# Reading a nanobody interface, change by change

The target is a PRC-barrel domain-containing protein from Vibrio, possibly a single domain of it: MELKDVLKLSPTQSLKRTSYRTKGSMAEKDLYEYDVLDLDGNCVGKVLHVDEVTRQGVNRQYVKHTDSNGEVILEQNW

The starting binder is a nanobody of 114 residues: QVQLVESGGGLVQAGGSLRLSCAASGSLSSFYVEGWYRQAPGKQRELVAAINFAGGTFYADSVKGRFTLSRDNAKNTVYLQMNSLKPEDTAVYYCNVVNLENYWGQGTQVTVSS

This is the structural model for those sequences.
Amino acid sequence: MELKDVLKLSPTQSLKRTSYRTKGSMAEKDLYEYDVLDLDGNCVGKVLHVDEVTRQGVNRQYVKHTDSNGEVILEQNW
Amino acid sequence: QVQLVESGGGLVQAGGSLRLSCAASGSLSSFYVEGWYRQAPGKQRELVAAINFAGGTFYADSVKGRFTLSRDNAKNTVYLQMNSLKPEDTAVYYCNVVNLENYWGQGTQVTVSS
């Protein structure tokens, strides 16, 4: 299950990546931040996606999608 | 960079059909929207239909039930099937990837005669 399968964006919304960074002593977490854009290019929300691979090789995923007021629309692990 | 090539426009009688194509080349992001817009003389450009990265579709009320979007991922091409065409559908039709830079092509003319 990938990020695109979890997100419930409207058919007219897109994502623009605004940040990428790593965390952890072995850079085991990848953190992606996105703006949610409408068709006019206005930011109408944000997405934080954390992609982790544990030392045992297990993939862990986290997503938080917030609207322009900061209210959580979706927050999920998998 | 993304390049868009529109085709399929033409002259058709009212009630007829046309299929527009938008072929994209270059690297597309994983989270984009492809849209069809139209502009008639003296009017503002309006969104007609859109398809997002997950396959969700949007149709303007004026075209619902008559126009259908589809995507061929192998060819990086989006098709707009236009049925039951009306003179009011006469416009220049543009495809666009709504992400960054607003890539617009030259458009393809659709003319529907009564």

The site spans the target's helical L3 and K4, the loop from L7 to Q13, strand residues S14 to K16, Y34 and L37, and loop residues L39 and G41. Numbering runs sequentially along each chain, without an antibody scheme. All structures and outcomes here are computer predictions, untested by experiment.

Initially, binder F31 lies against target L3, L15 and Y34, and binder V33 against T12 to S14. In CDR2, N52, F53 and F58 meet target K4 and L9 to T12. Binder L47 and V98 reach target L39, and binder L100 meets K16. Each mutant is compared with the parent sequence, the best design so far.

## 1. E101S

What happens when CDR3 gives up a negative charge?

Result: Predicted binding is essentially unchanged, and the parent sequence stays. Neither glutamate nor serine holds a steady contact here. Binder N99 gains packing on target L37, without evident benefit.

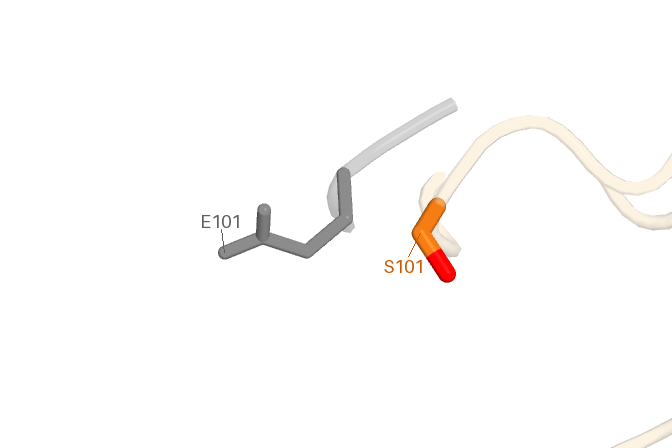
E101S has no target residue near enough to draw; close-ups show old side chains in gray, new ones in orange and target residues in blue. The close-ups each come from a single predicted structure, whose polar contacts are dashed; the discussion ignores those that don't recur across predictions.

## 2. F31Y and L100Y

How do tyrosines fare in CDR1 and CDR3?

Result: The mutant ranks higher and becomes the parent sequence. Like phenylalanine, Y31 rests on target L3, L15 and Y34, a hydrophobic patch suited to a ring, and keeps a backbone-to-backbone hydrogen bond with L15. Y100 takes over the packing on target K16, while binder V33 adds target L39. Neither change can be credited alone.

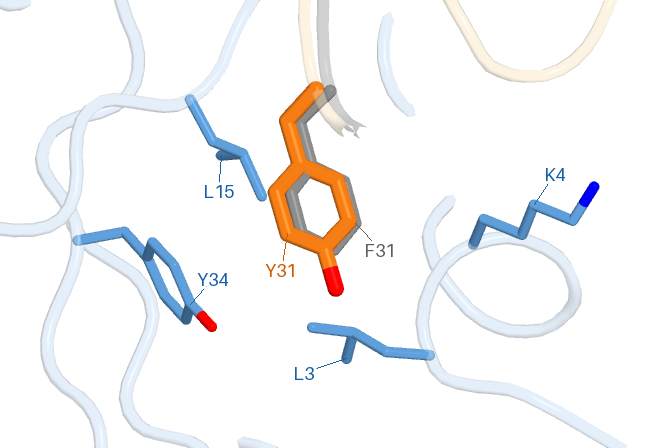
F31Y beside target L3, K4, L15 and Y34.

## 3. G56A

What does one added methyl group do in CDR2?

Result: Predicted binding is improved, and A56 is carried forward. Glycine only grazes target P11, whereas alanine packs against it. Covering the nonpolar proline ring plausibly explains the gain, even though binder F58 loses its contact with target T12.

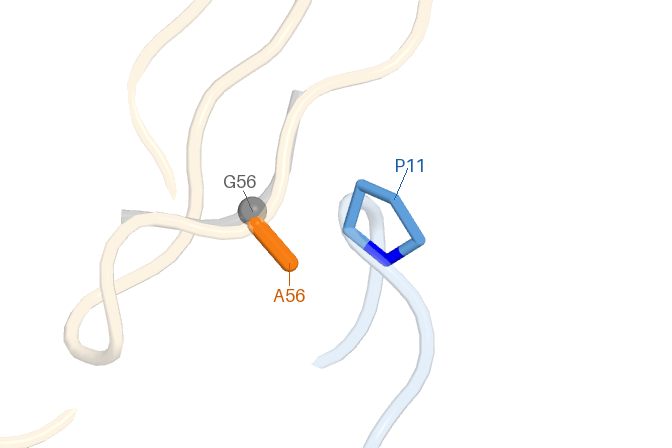
G56A beside target P11.

## 4. Y100V

Does the size of this CDR3 side chain matter?

Result: The ranking is about the same, so Y100 remains. Tyrosine lies against target K16, while the shorter valine scarcely reaches it. That packing apparently contributes little.

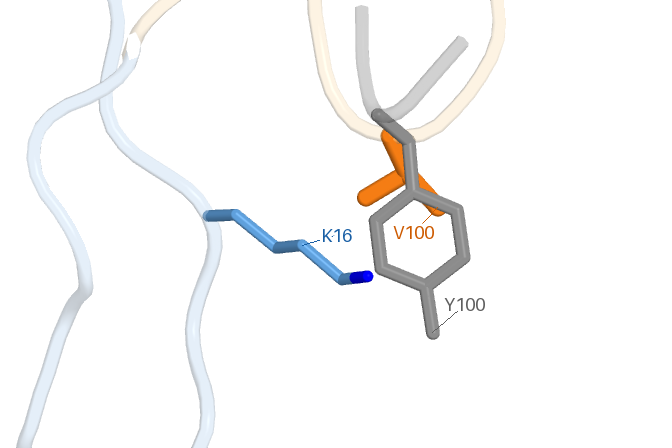
Y100V beside target K16.

## 5. V98A

What follows from trimming a valine in CDR3?

Result: This mutant ranks higher and is the new parent sequence. Both residues only brush target S14 and L39, so the contacts do not explain the improvement.

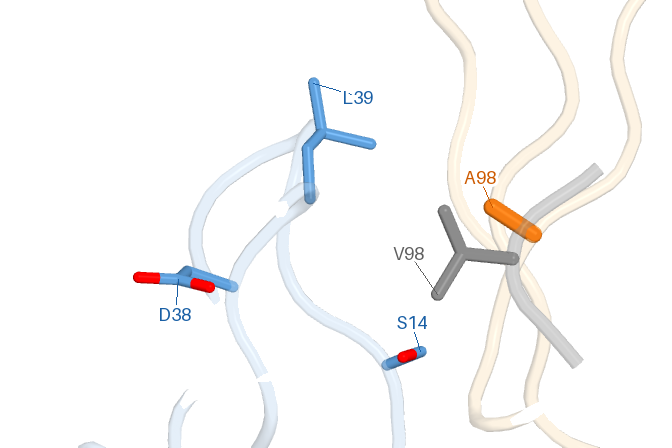
V98A near target S14, D38 and L39.

## 6. Y31D, V33I, F53L and N99T

How does the binder respond to changes in all three CDRs?

Result: Predicted binding is sharply reduced, and the parent sequence stands. The mutant has no reliable placement on the target. Two rings are removed: Y31 from its hydrophobic patch, and F53 from target K4, L9 and L15. The closely packed V33 also grows, and the peripheral N99 becomes branched. This mutant cannot separate those effects.

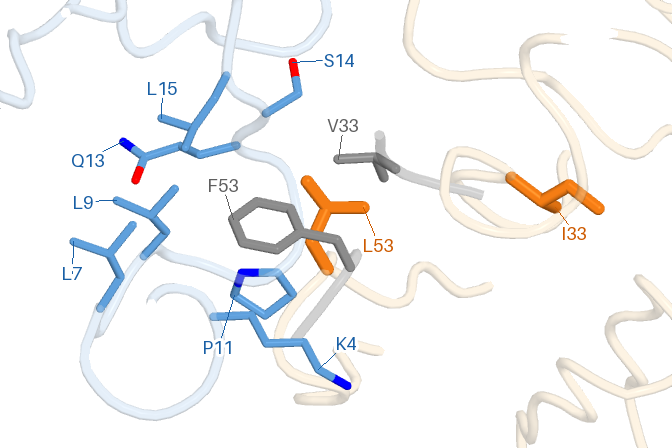
F53L and V33I, overlaid on the parent pose, near target K4, L9 and P11 and the stretch from Q13 to L15.

## 7. Y31D

What does aspartate at position 31 do by itself?

Result: The mutant ranks far lower and is set aside. Tyrosine covers target L3, L15 and Y34, but with aspartate the binding pose becomes uncertain. A short, charged side chain probably cannot cover that surface and is costly to bury. This change alone could account for the preceding loss, leaving the other three unjudged.

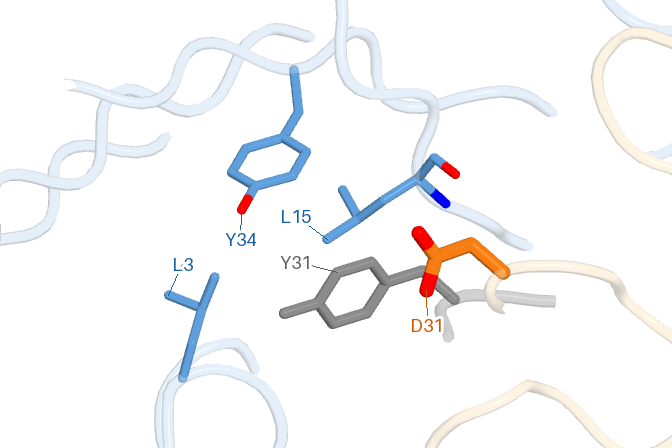
Y31D beside target L3, L15 and Y34.

## 8. Y31S, V33T, A50W and A56Y

What if CDR1 gains small polar residues while CDR2 gains large rings?

Result: Predicted binding is greatly reduced, and no change is kept. No dependable pose emerges. Serine removes the ring at 31, and threonine puts a hydroxyl where V33 meets target T12 to S14 and L39. The new rings might crowd target P11, which A50 skims and A56 packs against. Any of these could contribute.

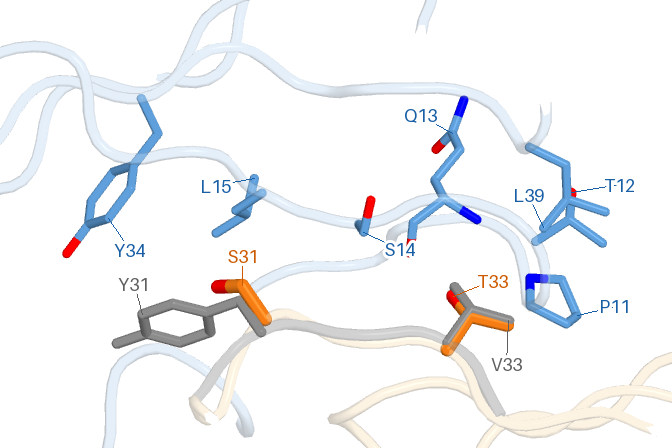
V33T and Y31S, overlaid on the parent pose, with target P11 to L15, Y34 and L39.

## 9. Y32F, N52R, F53L and Y100V

How does an arginine in CDR2 fare alongside three hydrophobic substitutions?

Result: The mutant falls far below the parent sequence, which is retained. Its position on the target is unresolved. In the parent, N52 hydrogen-bonds to the backbone of target S10 and packs on P11, an arrangement the long arginine may not fit. Y100V is neutral alone and Y32 only skims target S14, so suspicion falls mainly on N52R and F53L.

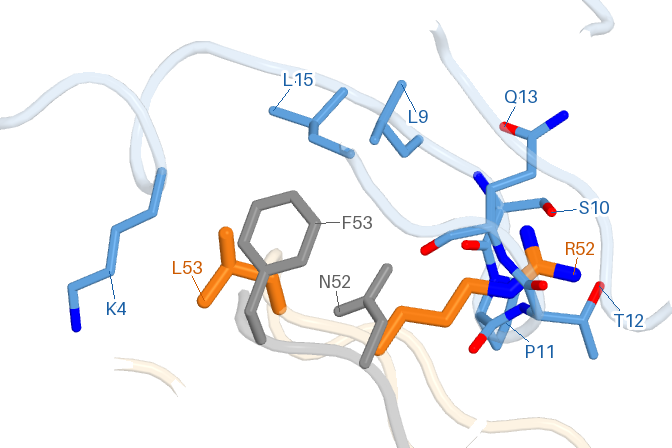
F53L and N52R, overlaid on the parent pose, with target K4, L9 to Q13 and L15.

## 10. F58Y

Does a hydroxyl on this CDR2 ring make a difference?

Result: Predicted binding holds level, and F58 stays. In the current parent, phenylalanine packs on target P11, and tyrosine does likewise. The shared ring seems to supply the contact.

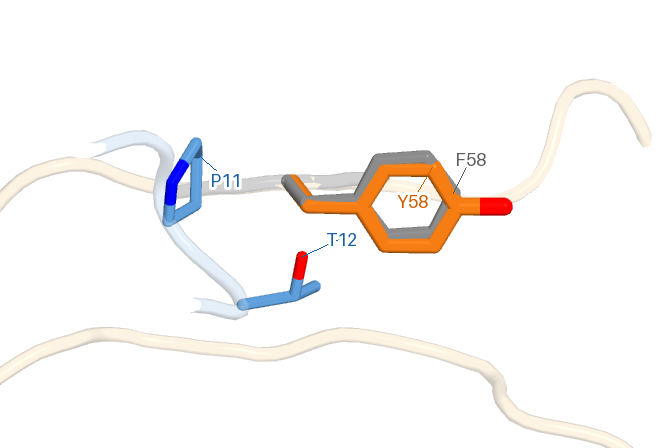
F58Y beside target P11 and T12.

## 11. N52R and A56L

What happens when two CDR2 side chains grow longer?

Result: This pair ranks far lower and is dropped. The model cannot place the mutant with confidence. N52 and A56 both sit against target P11, so extra bulk may crowd the loop, and arginine may forfeit the hydrogen bond to target S10. Neither change is tested alone.

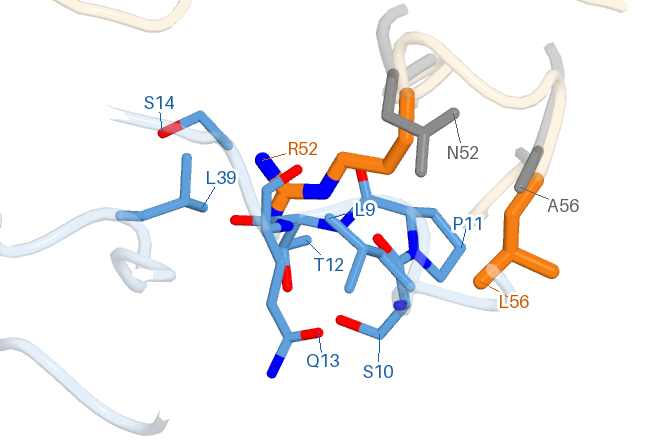
N52R and A56L, overlaid on the parent pose, with target L9 to S14 and L39.

## 12. T57V

What comes of swapping a hydroxyl for a methyl in CDR2?

Result: Predicted binding is effectively unchanged, leaving the parent sequence in place. These similarly shaped residues both make only glancing contact with target P11. Binder F58 regains target T12, with no clear advantage.

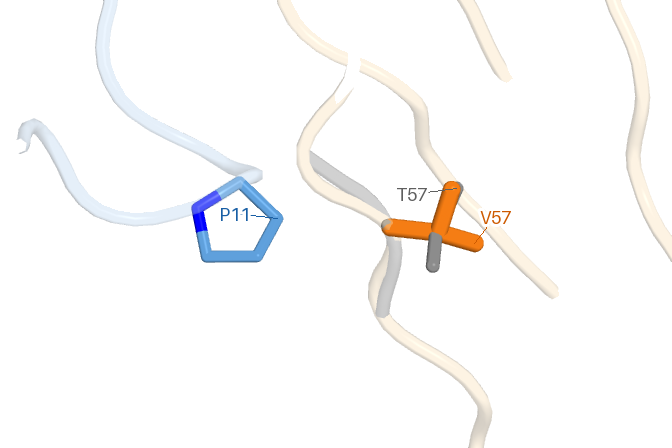
T57V near target P11.

## 13. Y31F and N99Y

How does restoring F31 combine with a new ring in CDR3?

Result: The mutant ranks lower, so neither change is adopted. F31 keeps the packing and backbone hydrogen bond of Y31. Y99 packs on target L15, where asparagine lightly touches S14, L15 and L37. The missing hydroxyl or the added bulk could be responsible; the contacts do not settle it.

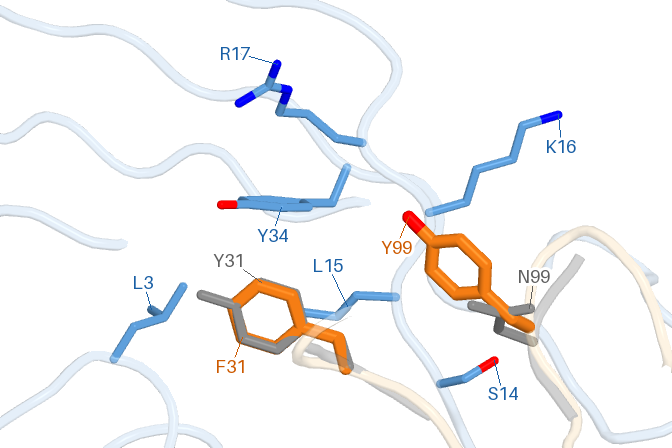
Y31F and N99Y with target L3, S14 to R17 and Y34.

## 14. N52D

What happens when this CDR2 amide becomes an acid?

Result: Predicted binding is reduced by a wide margin, and N52 is kept. Asparagine bonds to the backbone of target S10 and rests on P11, whereas the aspartate mutant finds no convincing pose. Their sizes are similar, which points to chemistry: aspartate brings a negative charge and cannot donate a side-chain hydrogen bond to a backbone carbonyl.

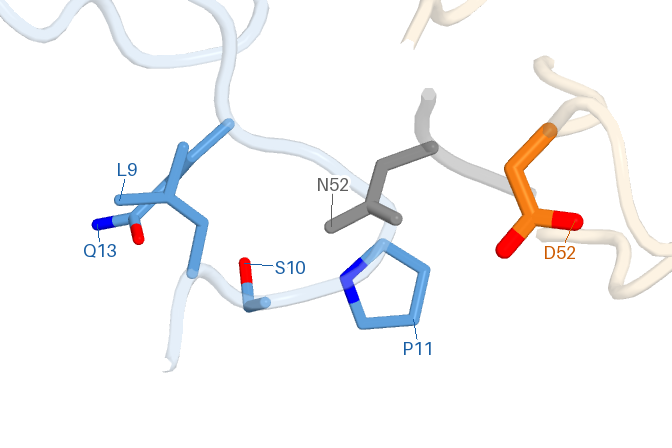
N52D beside target L9, S10, P11 and Q13.

## 15. V33P and N99E

How do a proline in CDR1 and a glutamate in CDR3 fare together?

Result: The parent sequence stays, as this mutant ranks far lower. Its pose is unreliable. Proline could distort the backbone where V33 meets target T12 to S14 and L39, while glutamate would put charge near target L15 and L37. Either explanation is possible.

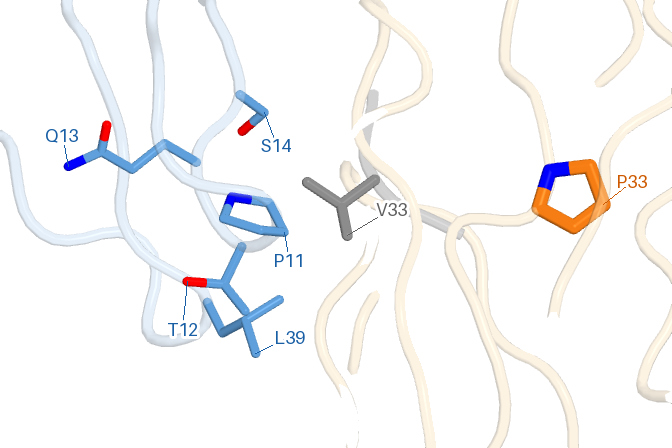
V33P, overlaid on the parent pose, with target P11 to S14 and L39.

## 16. L28I, Y32N, F58Y and Y100G

What follows from removing two tyrosines, adding another and reshaping a leucine?

Result: Predicted binding is improved, and all four changes are carried forward. Position 28 still has no steady contact, 32 still grazes target S14, and 58 still packs on P11. G100 gives up target K16 and lightly touches S14, L37 and G41. Meanwhile, binder F53 gains target S14, and N99 forms a hydrogen bond to the backbone of target L15. Glycine's flexibility may let CDR3 settle differently, but no mutant isolates that effect.

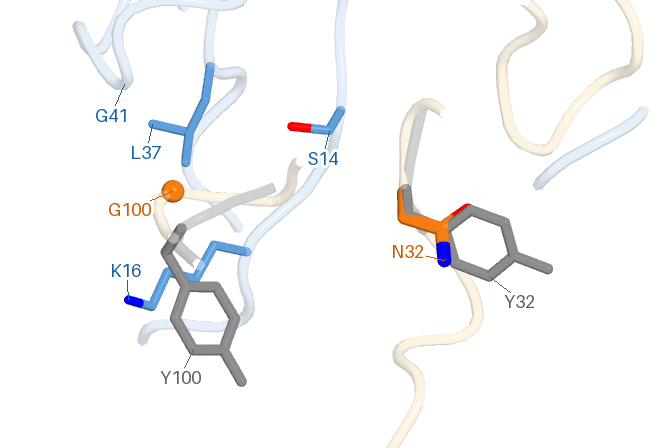
Y100G and Y32N with target S14, K16, L37 and G41.

## The best design

Mutant 16 ranks far above the starting nanobody and has a confidently predicted interface. It carries L28I, F31Y, Y32N, G56A, F58Y, V98A and L100G.

Its sequence is: QVQLVESGGGLVQAGGSLRLSCAASGSISSYNVEGWYRQAPGKQRELVAAINFAGATYYADSVKGRFTLSRDNAKNTVYLQMNSLKPEDTAVYYCNVANGENYWGQGTQVTVSS

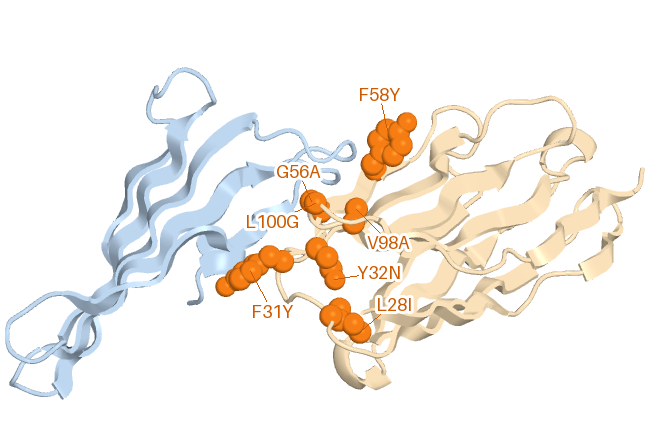
The final complex, with the target in pale blue, the binder in pale orange and side chains that differ from the start as orange spheres.

## What this target wants

The predictions favor an aromatic ring at binder position 31, covering target L3, L15 and Y34 beside a backbone hydrogen bond to L15. They also favor asparagine at 52, which in the best design bonds to the backbone of target L9 and S10. Around target P11, alanine is preferred to glycine at 56, and either phenylalanine or tyrosine serves at 58.

Binder V33 and F53 supply broad nonpolar packing, and N99 adds a hydrogen bond to the L15 backbone, although these three are never changed alone. Alanine outranks valine at 98, and position 100 needs no large side chain.

The clearest thing to avoid is aspartate at 31 or 52, since either alone sharply reduces predicted binding. Bulky replacements at 50, 52 or 56 and proline at 33 also look risky, though that evidence comes only from combined changes.